The surface this nanobody covers on its target, an RNase A-like domain-containing protein from Enterobacterales, has two parts. One is a set of strands that mixes hydrophobic and charged side chains. The other is a stretch of loops and helix carrying several basic residues.

The target: MGQLKLLEHESIAGAKGGGHTIAKHVAKSSEELLERLARSPGLQSASTFTDLRTAEYAISRALRVNHSLIKHWAQQPASANVLELTYQAGKAVGFGYRQGGAIQLTSNSVRVVLLKKIYNGKPYYILTAYPIIR

The starting nanobody: QVQLVETGGGLVQPGGSLKLSCAASGSIFELSIMGWYRQAPGKQRELVATMGPTGFTDSEDSVKGRFTISRDNAKNTVYLQMNSLKPEDTAVYYCNAYVYSPSDPEYWGQGTQVTVSS

The two are predicted to dock like this:
Amino acid sequence: MGQLKLLEHESIAGAKGGGHTIAKHVAKSSEELLERLARSPGLQSASTFTDLRTAEYAISRALRVNHSLIKHWAQQPASANVLELTYQAGKAVGFGYRQGGAIQLTSNSVRVVLLKKIYNGKPYYILTAYPIIR
Amino acid sequence: QVQLVETGGGLVQPGGSLKLSCAASGSIFELSIMGWYRQAPGKQRELVATMGPTGFTDSEDSVKGRFTISRDNAKNTVYLQMNSLKPEDTAVYYCNAYVYSPSDPEYWGQGTQVTVSS
């Protein structure tokens, strides 16, 4: 049973903070991903979790396996404000495209990016998360 | 107001080494994936290497083992150490910053020429 509610991390209109995982990386179409790559030539890839439930499951697992690292990082006032995590899910969590590519690539790994900044009563939030495209 | 300035390019013989630097101005470095791209005459710009804010790296297969990306967060600078240079590494090398934010802002430097010729 997943406890992660990704919406609690997501930015809303007028908020001072919050992430963009749902807005950019959940249930996006191939056309949306390719358009994003076209707008941002330096972006290496664009990807999406299949749906919100898959995203919450995969991200929750990434947070759990990295629990000690996150705890240490969050308790260090002088540590960097950003923490990047990688998690190998062992099964497909989504798909994406490389910049300049037309071939859809399946992904079974996840990057989670945390920002050490208070949001919705928590000392850090998920700035973004996405399936990794290699 | 964000600027990326590359330095360190030049002419070098095959087998030689160069170290490129990219200094970022503005407050974007902490939240950026920093990257090096290159463009040879008549070719498309291609990725060379990237480094995320906390040190995760990726690099193109043709440069693995020869090129190393690094960053100095105190100086807002990213580096590309290029060893065992080959004529096919000749290109303009560009620094790029992709910022983790809703609008996907990215910034490019003006480029620095690397020429590998005997």

Every structure and binding effect here comes from calculation, and none has been measured. Residues are numbered sequentially along each chain, without an antibody scheme. Each candidate changes the template, meaning the best nanobody so far.

What happens with glycine 55 to arginine, phenylalanine 56 to leucine and tyrosine 100 to proline? In CDR2, Gly55 grazes target Glu84 and Phe56 rests on target Arg111. In CDR3, Tyr100 hydrogen-bonds to the target's Glu84 and Tyr130 and lies against its Val113, Leu127 and Thr128. Predicted affinity decreases, and no reliable pose emerges. Losing the well-connected tyrosine is a plausible cause, though the three effects cannot be separated.

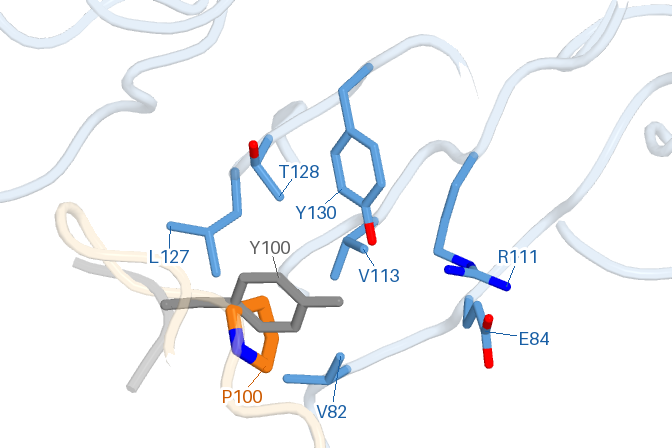
Tyrosine 100 (gray) to proline (orange), with target residues including Glu84, Val113, Leu127 and Tyr130 in blue. Only one of the repeated predictions is pictured each time, with dashes for its possible hydrogen bonds; the description keeps to bonds found in a majority of the models.

How about glycine 52 to histidine, aspartate 58 to tyrosine and aspartate 104 to glutamate? In CDR2, Gly52 just reaches target Glu84 and Asp58 has no lasting contact, while CDR3's Asp104 forms salt bridges with target Lys24 and Arg36. This is a poorer predicted binder, with an uncertain placement. Crowding at 52 or a longer acid at 104 could be responsible.

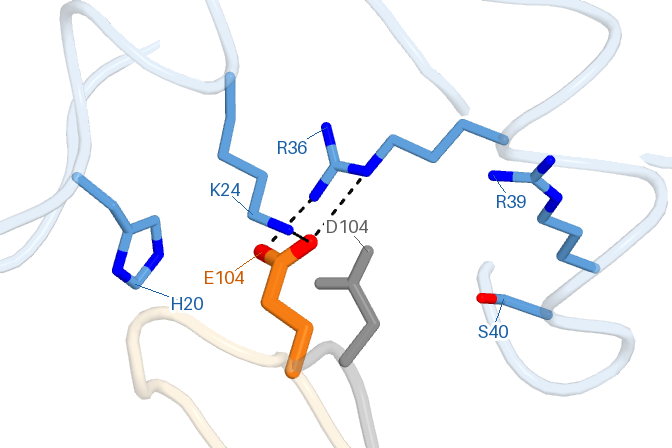
Aspartate 104 to glutamate, near target Lys24, Arg36 and Arg39.

What does asparagine 96 to lysine do? This CDR3 asparagine brushes target Gly42. The modelled interaction gets weaker and the pose is unresolved, perhaps because a long, charged side chain is hard to accommodate against that loop.

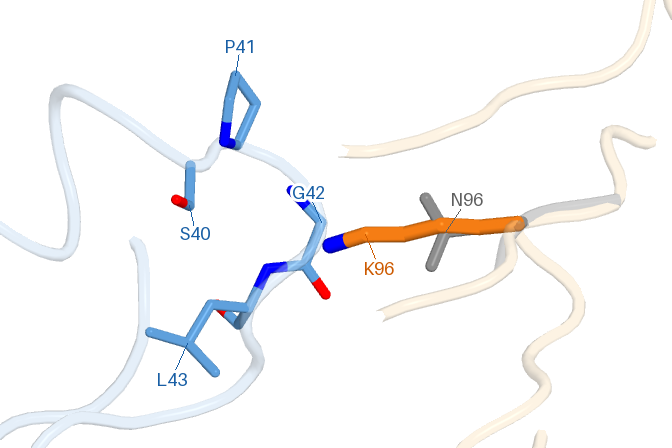
Asparagine 96 to lysine, overlaid on the template's pose beside target Ser40, Pro41, Gly42 and Leu43.

How does phenylalanine 56 to glutamate fare? The binder's ring lies against target Arg111. The calculation disfavors the change and gives no dependable pose. An acid could in principle pair with arginine, but the ring's flat packing surface seems more useful.

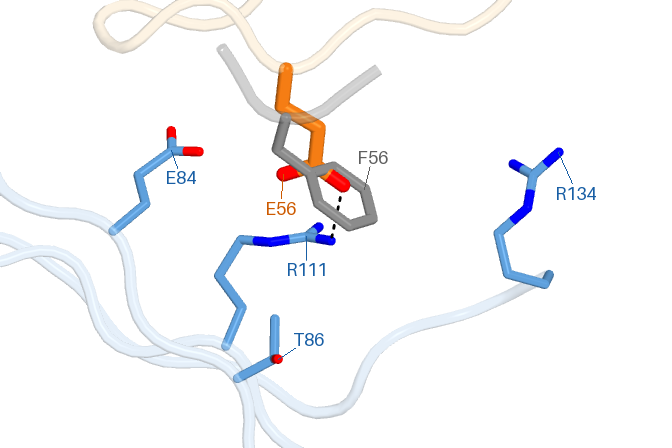
Phenylalanine 56 to glutamate, with target Glu84, Thr86 and Arg111.

What about glutamate 106 to tryptophan? This CDR3 glutamate touches the target's Ser40 and Gly42 and hydrogen-bonds to the latter's backbone. The change is expected to hurt. The new contacts are uncertain, but a bulky indole probably cannot reproduce that polar fit.

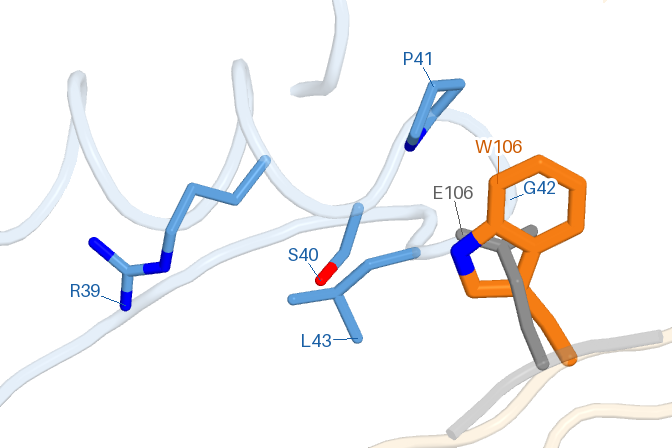
Glutamate 106 to tryptophan, alongside target residues Arg39 through Leu43.

What comes of threonine 54 to serine? In CDR2, Thr54 leans on the target's Val82 and Leu83 and hydrogen-bonds to its Glu84 through both backbone and side chain. Predicted affinity increases sharply, and this becomes the template. Ser54 keeps those bonds, adds one to the backbone of target Glu84 and shifts its packing onto that residue. Dropping the methyl group may let the loop sit more snugly against the strand.

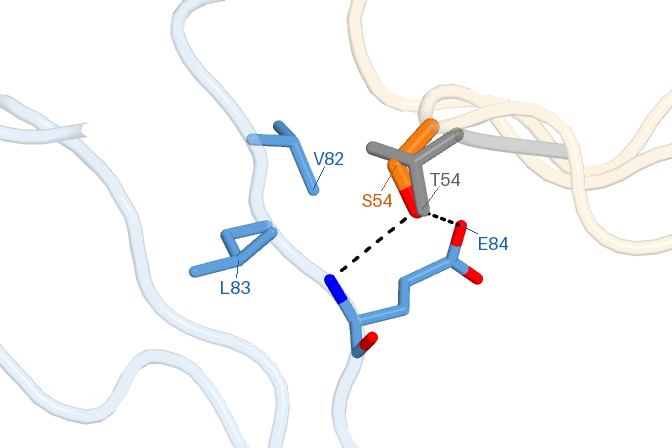
Threonine 54 to serine, with target Val82, Leu83 and Glu84.

And glycine 52 to tyrosine? The binder's glycine makes only glancing contact with target Glu84. The modelled interaction gets much weaker, with no trustworthy pose. Together with the earlier histidine candidate, this suggests there is too little room for a ring.

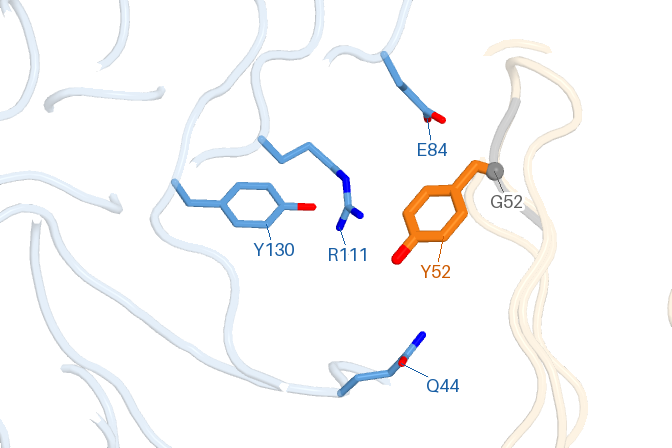
Glycine 52 to tyrosine, among target Gln44, Glu84, Arg111 and Tyr130.

What is the effect of serine 101 to glycine? This CDR3 serine hydrogen-bonds to target Lys24 through its backbone. Predicted affinity is about the same, so the template stays. Glycine makes the same bond, which likely explains why the side chain is dispensable.

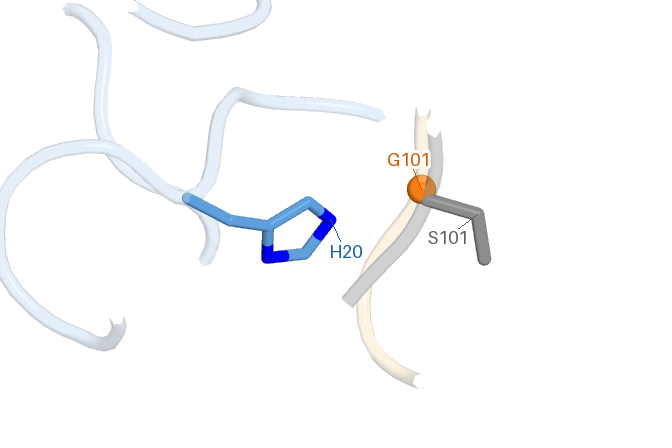
Serine 101 to glycine, beside target His20.

How does glutamate 30 to tyrosine compare? In CDR1, Glu30 touches and hydrogen-bonds to target Asn81. The calculation is essentially indifferent, and the change is not kept. Tyrosine still touches that asparagine without the bond, and binder Phe56 loses contact with target Arg111. The bond may be worth little, or the ring may compensate.

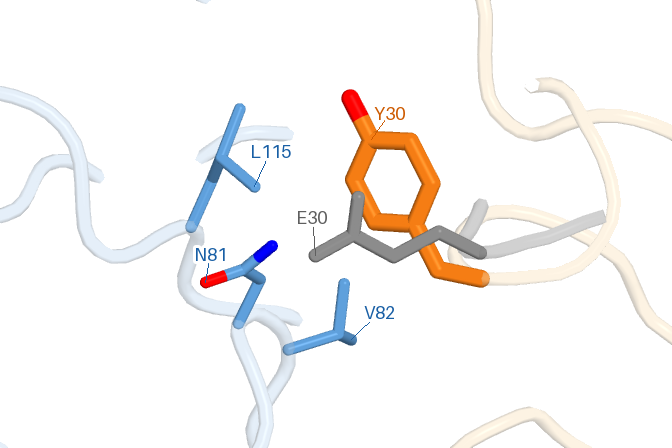
Glutamate 30 to tyrosine, with target Asn81, Val82 and Leu115.

What if glycine 52 to serine, tyrosine 98 to histidine and proline 102 to isoleucine come together? Binder Gly52 skims target Glu84. In CDR3, Tyr98 hydrogen-bonds to target Arg36 and touches target Leu43, while Pro102 rests on target His20. The result is a better predicted binder and the new template. Ser52 hydrogen-bonds to target Glu84, His98 keeps only the leucine contact, and Ile102 reaches target Lys24 as well as His20. Target Gln44 switches its hydrogen bond from binder Tyr37 to binder Thr50. A small hydroxyl plausibly suits the tight space at 52, but no single change can take the credit.

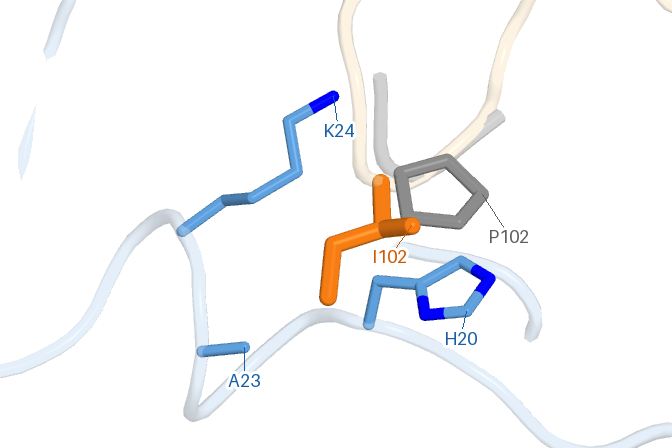
Proline 102 to isoleucine, with target His20, Ala23 and Lys24.

Where does proline 105 to aspartate lead? This CDR3 proline has no consistent target contact. The calculation favors the change, and it joins the template. Aspartate has no steady partner either, so its own contacts do not explain the gain. Elsewhere, binder Tyr37 takes target Gln44 back from Thr50, and binder Trp108 meets target Pro41. Altered loop shape or attraction to the basic surface may contribute.

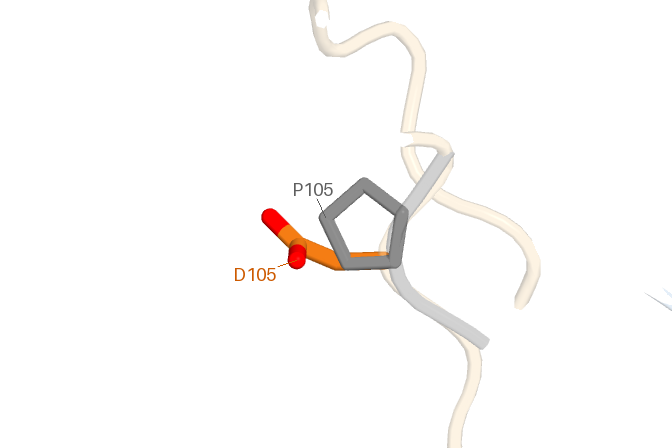
Proline 105 to aspartate, with no target residue near enough to draw.

What follows from leucine 31 to tryptophan? This CDR1 leucine lightly touches the target's Val82, Leu115 and Leu127. Predicted affinity decreases steeply, and the nanobody cannot be placed with confidence. Although the patch is hydrophobic, tryptophan may simply be too large.

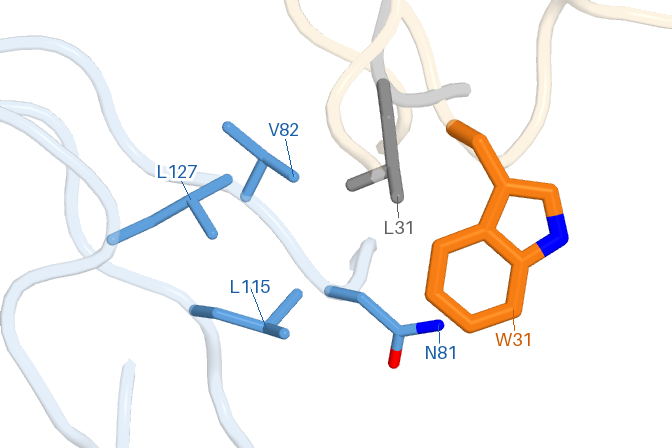
Leucine 31 to tryptophan, near target Val82, Leu115 and Leu127.

How does serine 101 to asparagine turn out? The binder's serine still offers its backbone to target Lys24. This is a far poorer predicted binder. Asn101 instead hydrogen-bonds to the target's His25, Arg36 and Ser45 and contacts its Leu43 and Tyr130. Neighboring CDR3 residues gain contacts, while binder Leu47 and Pro53 lose their packing. Since glycine is tolerated, the larger side chain seems to force a less favorable pose.

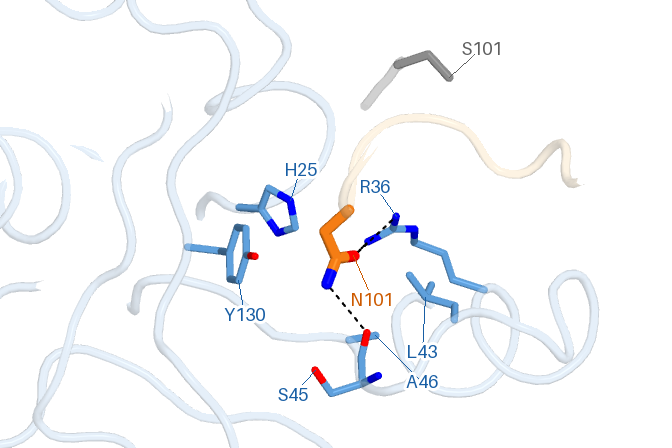
Serine 101 to asparagine, with the template overlaid on the new pose near target His25, Arg36, Ser45 and Tyr130.

What of phenylalanine 56 to leucine, asparagine 96 to phenylalanine and isoleucine 102 to phenylalanine? In the template, Phe56 lies on target Glu84 and Arg111, Asn96 grazes target Gly42, and Ile102 touches target His20. The combination is expected to hurt. Leu56 keeps both partners, Phe96 presses on target Gly42, and Phe102 adds target Ala23 while its backbone bonds to target His20 and Lys24. However, binder Pro53 and Ser54 lose contacts with target Glu84, and a bond from binder Tyr37 moves from target Gly42 to Pro41. The changes may jointly nudge CDR2 out of its best fit.

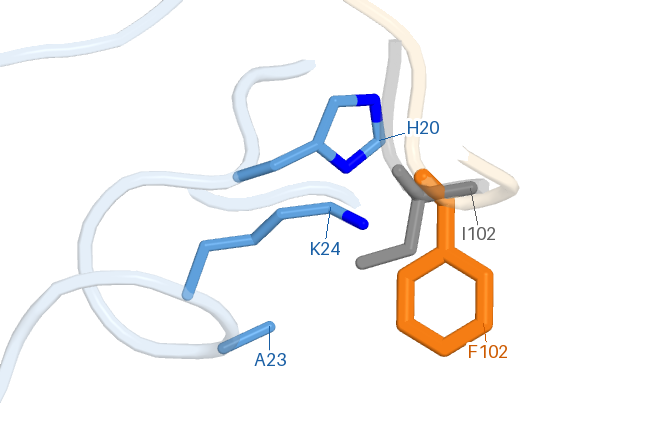
Isoleucine 102 to phenylalanine, with target His20, Ala23 and Lys24.

What does aspartate 104 to phenylalanine bring? The binder's aspartate pairs with target Lys24 and Arg36. The calculation strongly disfavors the change. The ring rests on target Arg36 and Leu43, and binder Ile102 gains a backbone bond to target His20, but the salt bridges vanish and binder Leu47, Pro53 and Phe56 lose contacts. Packing appears to be a poor substitute for charge pairing here.

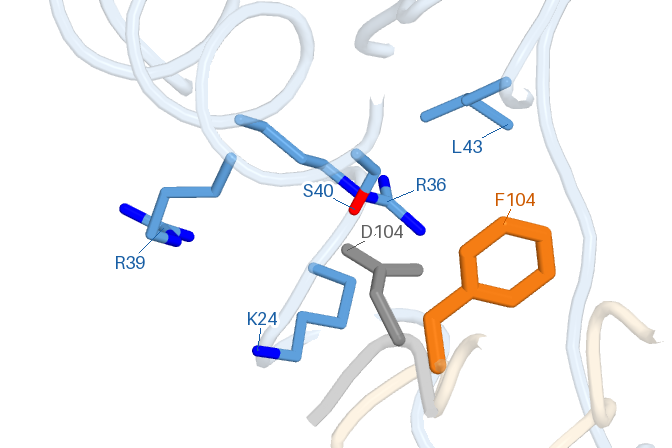
Aspartate 104 to phenylalanine, near target Lys24, Arg36 and Leu43.

The best design overall carries glycine 52 to serine, threonine 54 to serine, tyrosine 98 to histidine, proline 102 to isoleucine and proline 105 to aspartate. It is a far better predicted binder than the start, with a confidently modelled interface.

Its sequence: QVQLVETGGGLVQPGGSLKLSCAASGSIFELSIMGWYRQAPGKQRELVATMSPSGFTDSEDSVKGRFTISRDNAKNTVYLQMNSLKPEDTAVYYCNAHVYSISDDEYWGQGTQVTVSS

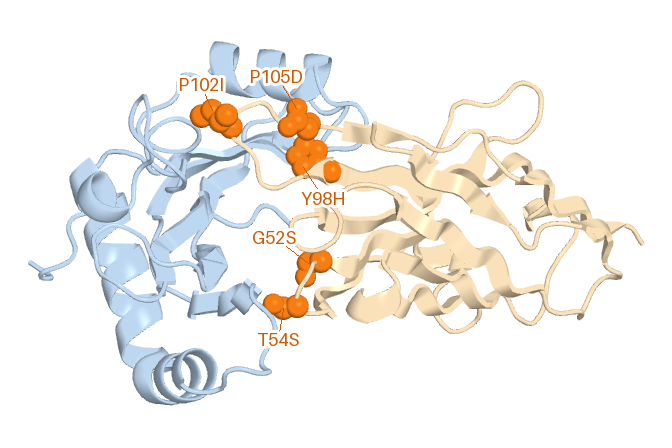
The final complex, with the target pale blue, the binder pale orange and the changed side chains as orange spheres.

On the strands, the predictions favor surrounding target Glu84 with hydroxyl groups: small serines at binder positions 52 and 54, and a tyrosine at 100 that also covers the hydrophobic patch. They favor keeping binder Phe56 against target Arg111. Across the loops and helix, they favor binder Asp104 between target Lys24 and Arg36, aspartate over proline at 105, and binder Glu106, with framework Tyr37 and Trp108, along the target's Gly42 loop.

Binder position 30 tolerates tyrosine, while 101 does best kept small. The calculations argue against large rings at 31, 52, 104 and 106, lysine at 96 and glutamate at 56, and against gaining local contacts at the expense of the fit between CDR2 and the target's strand.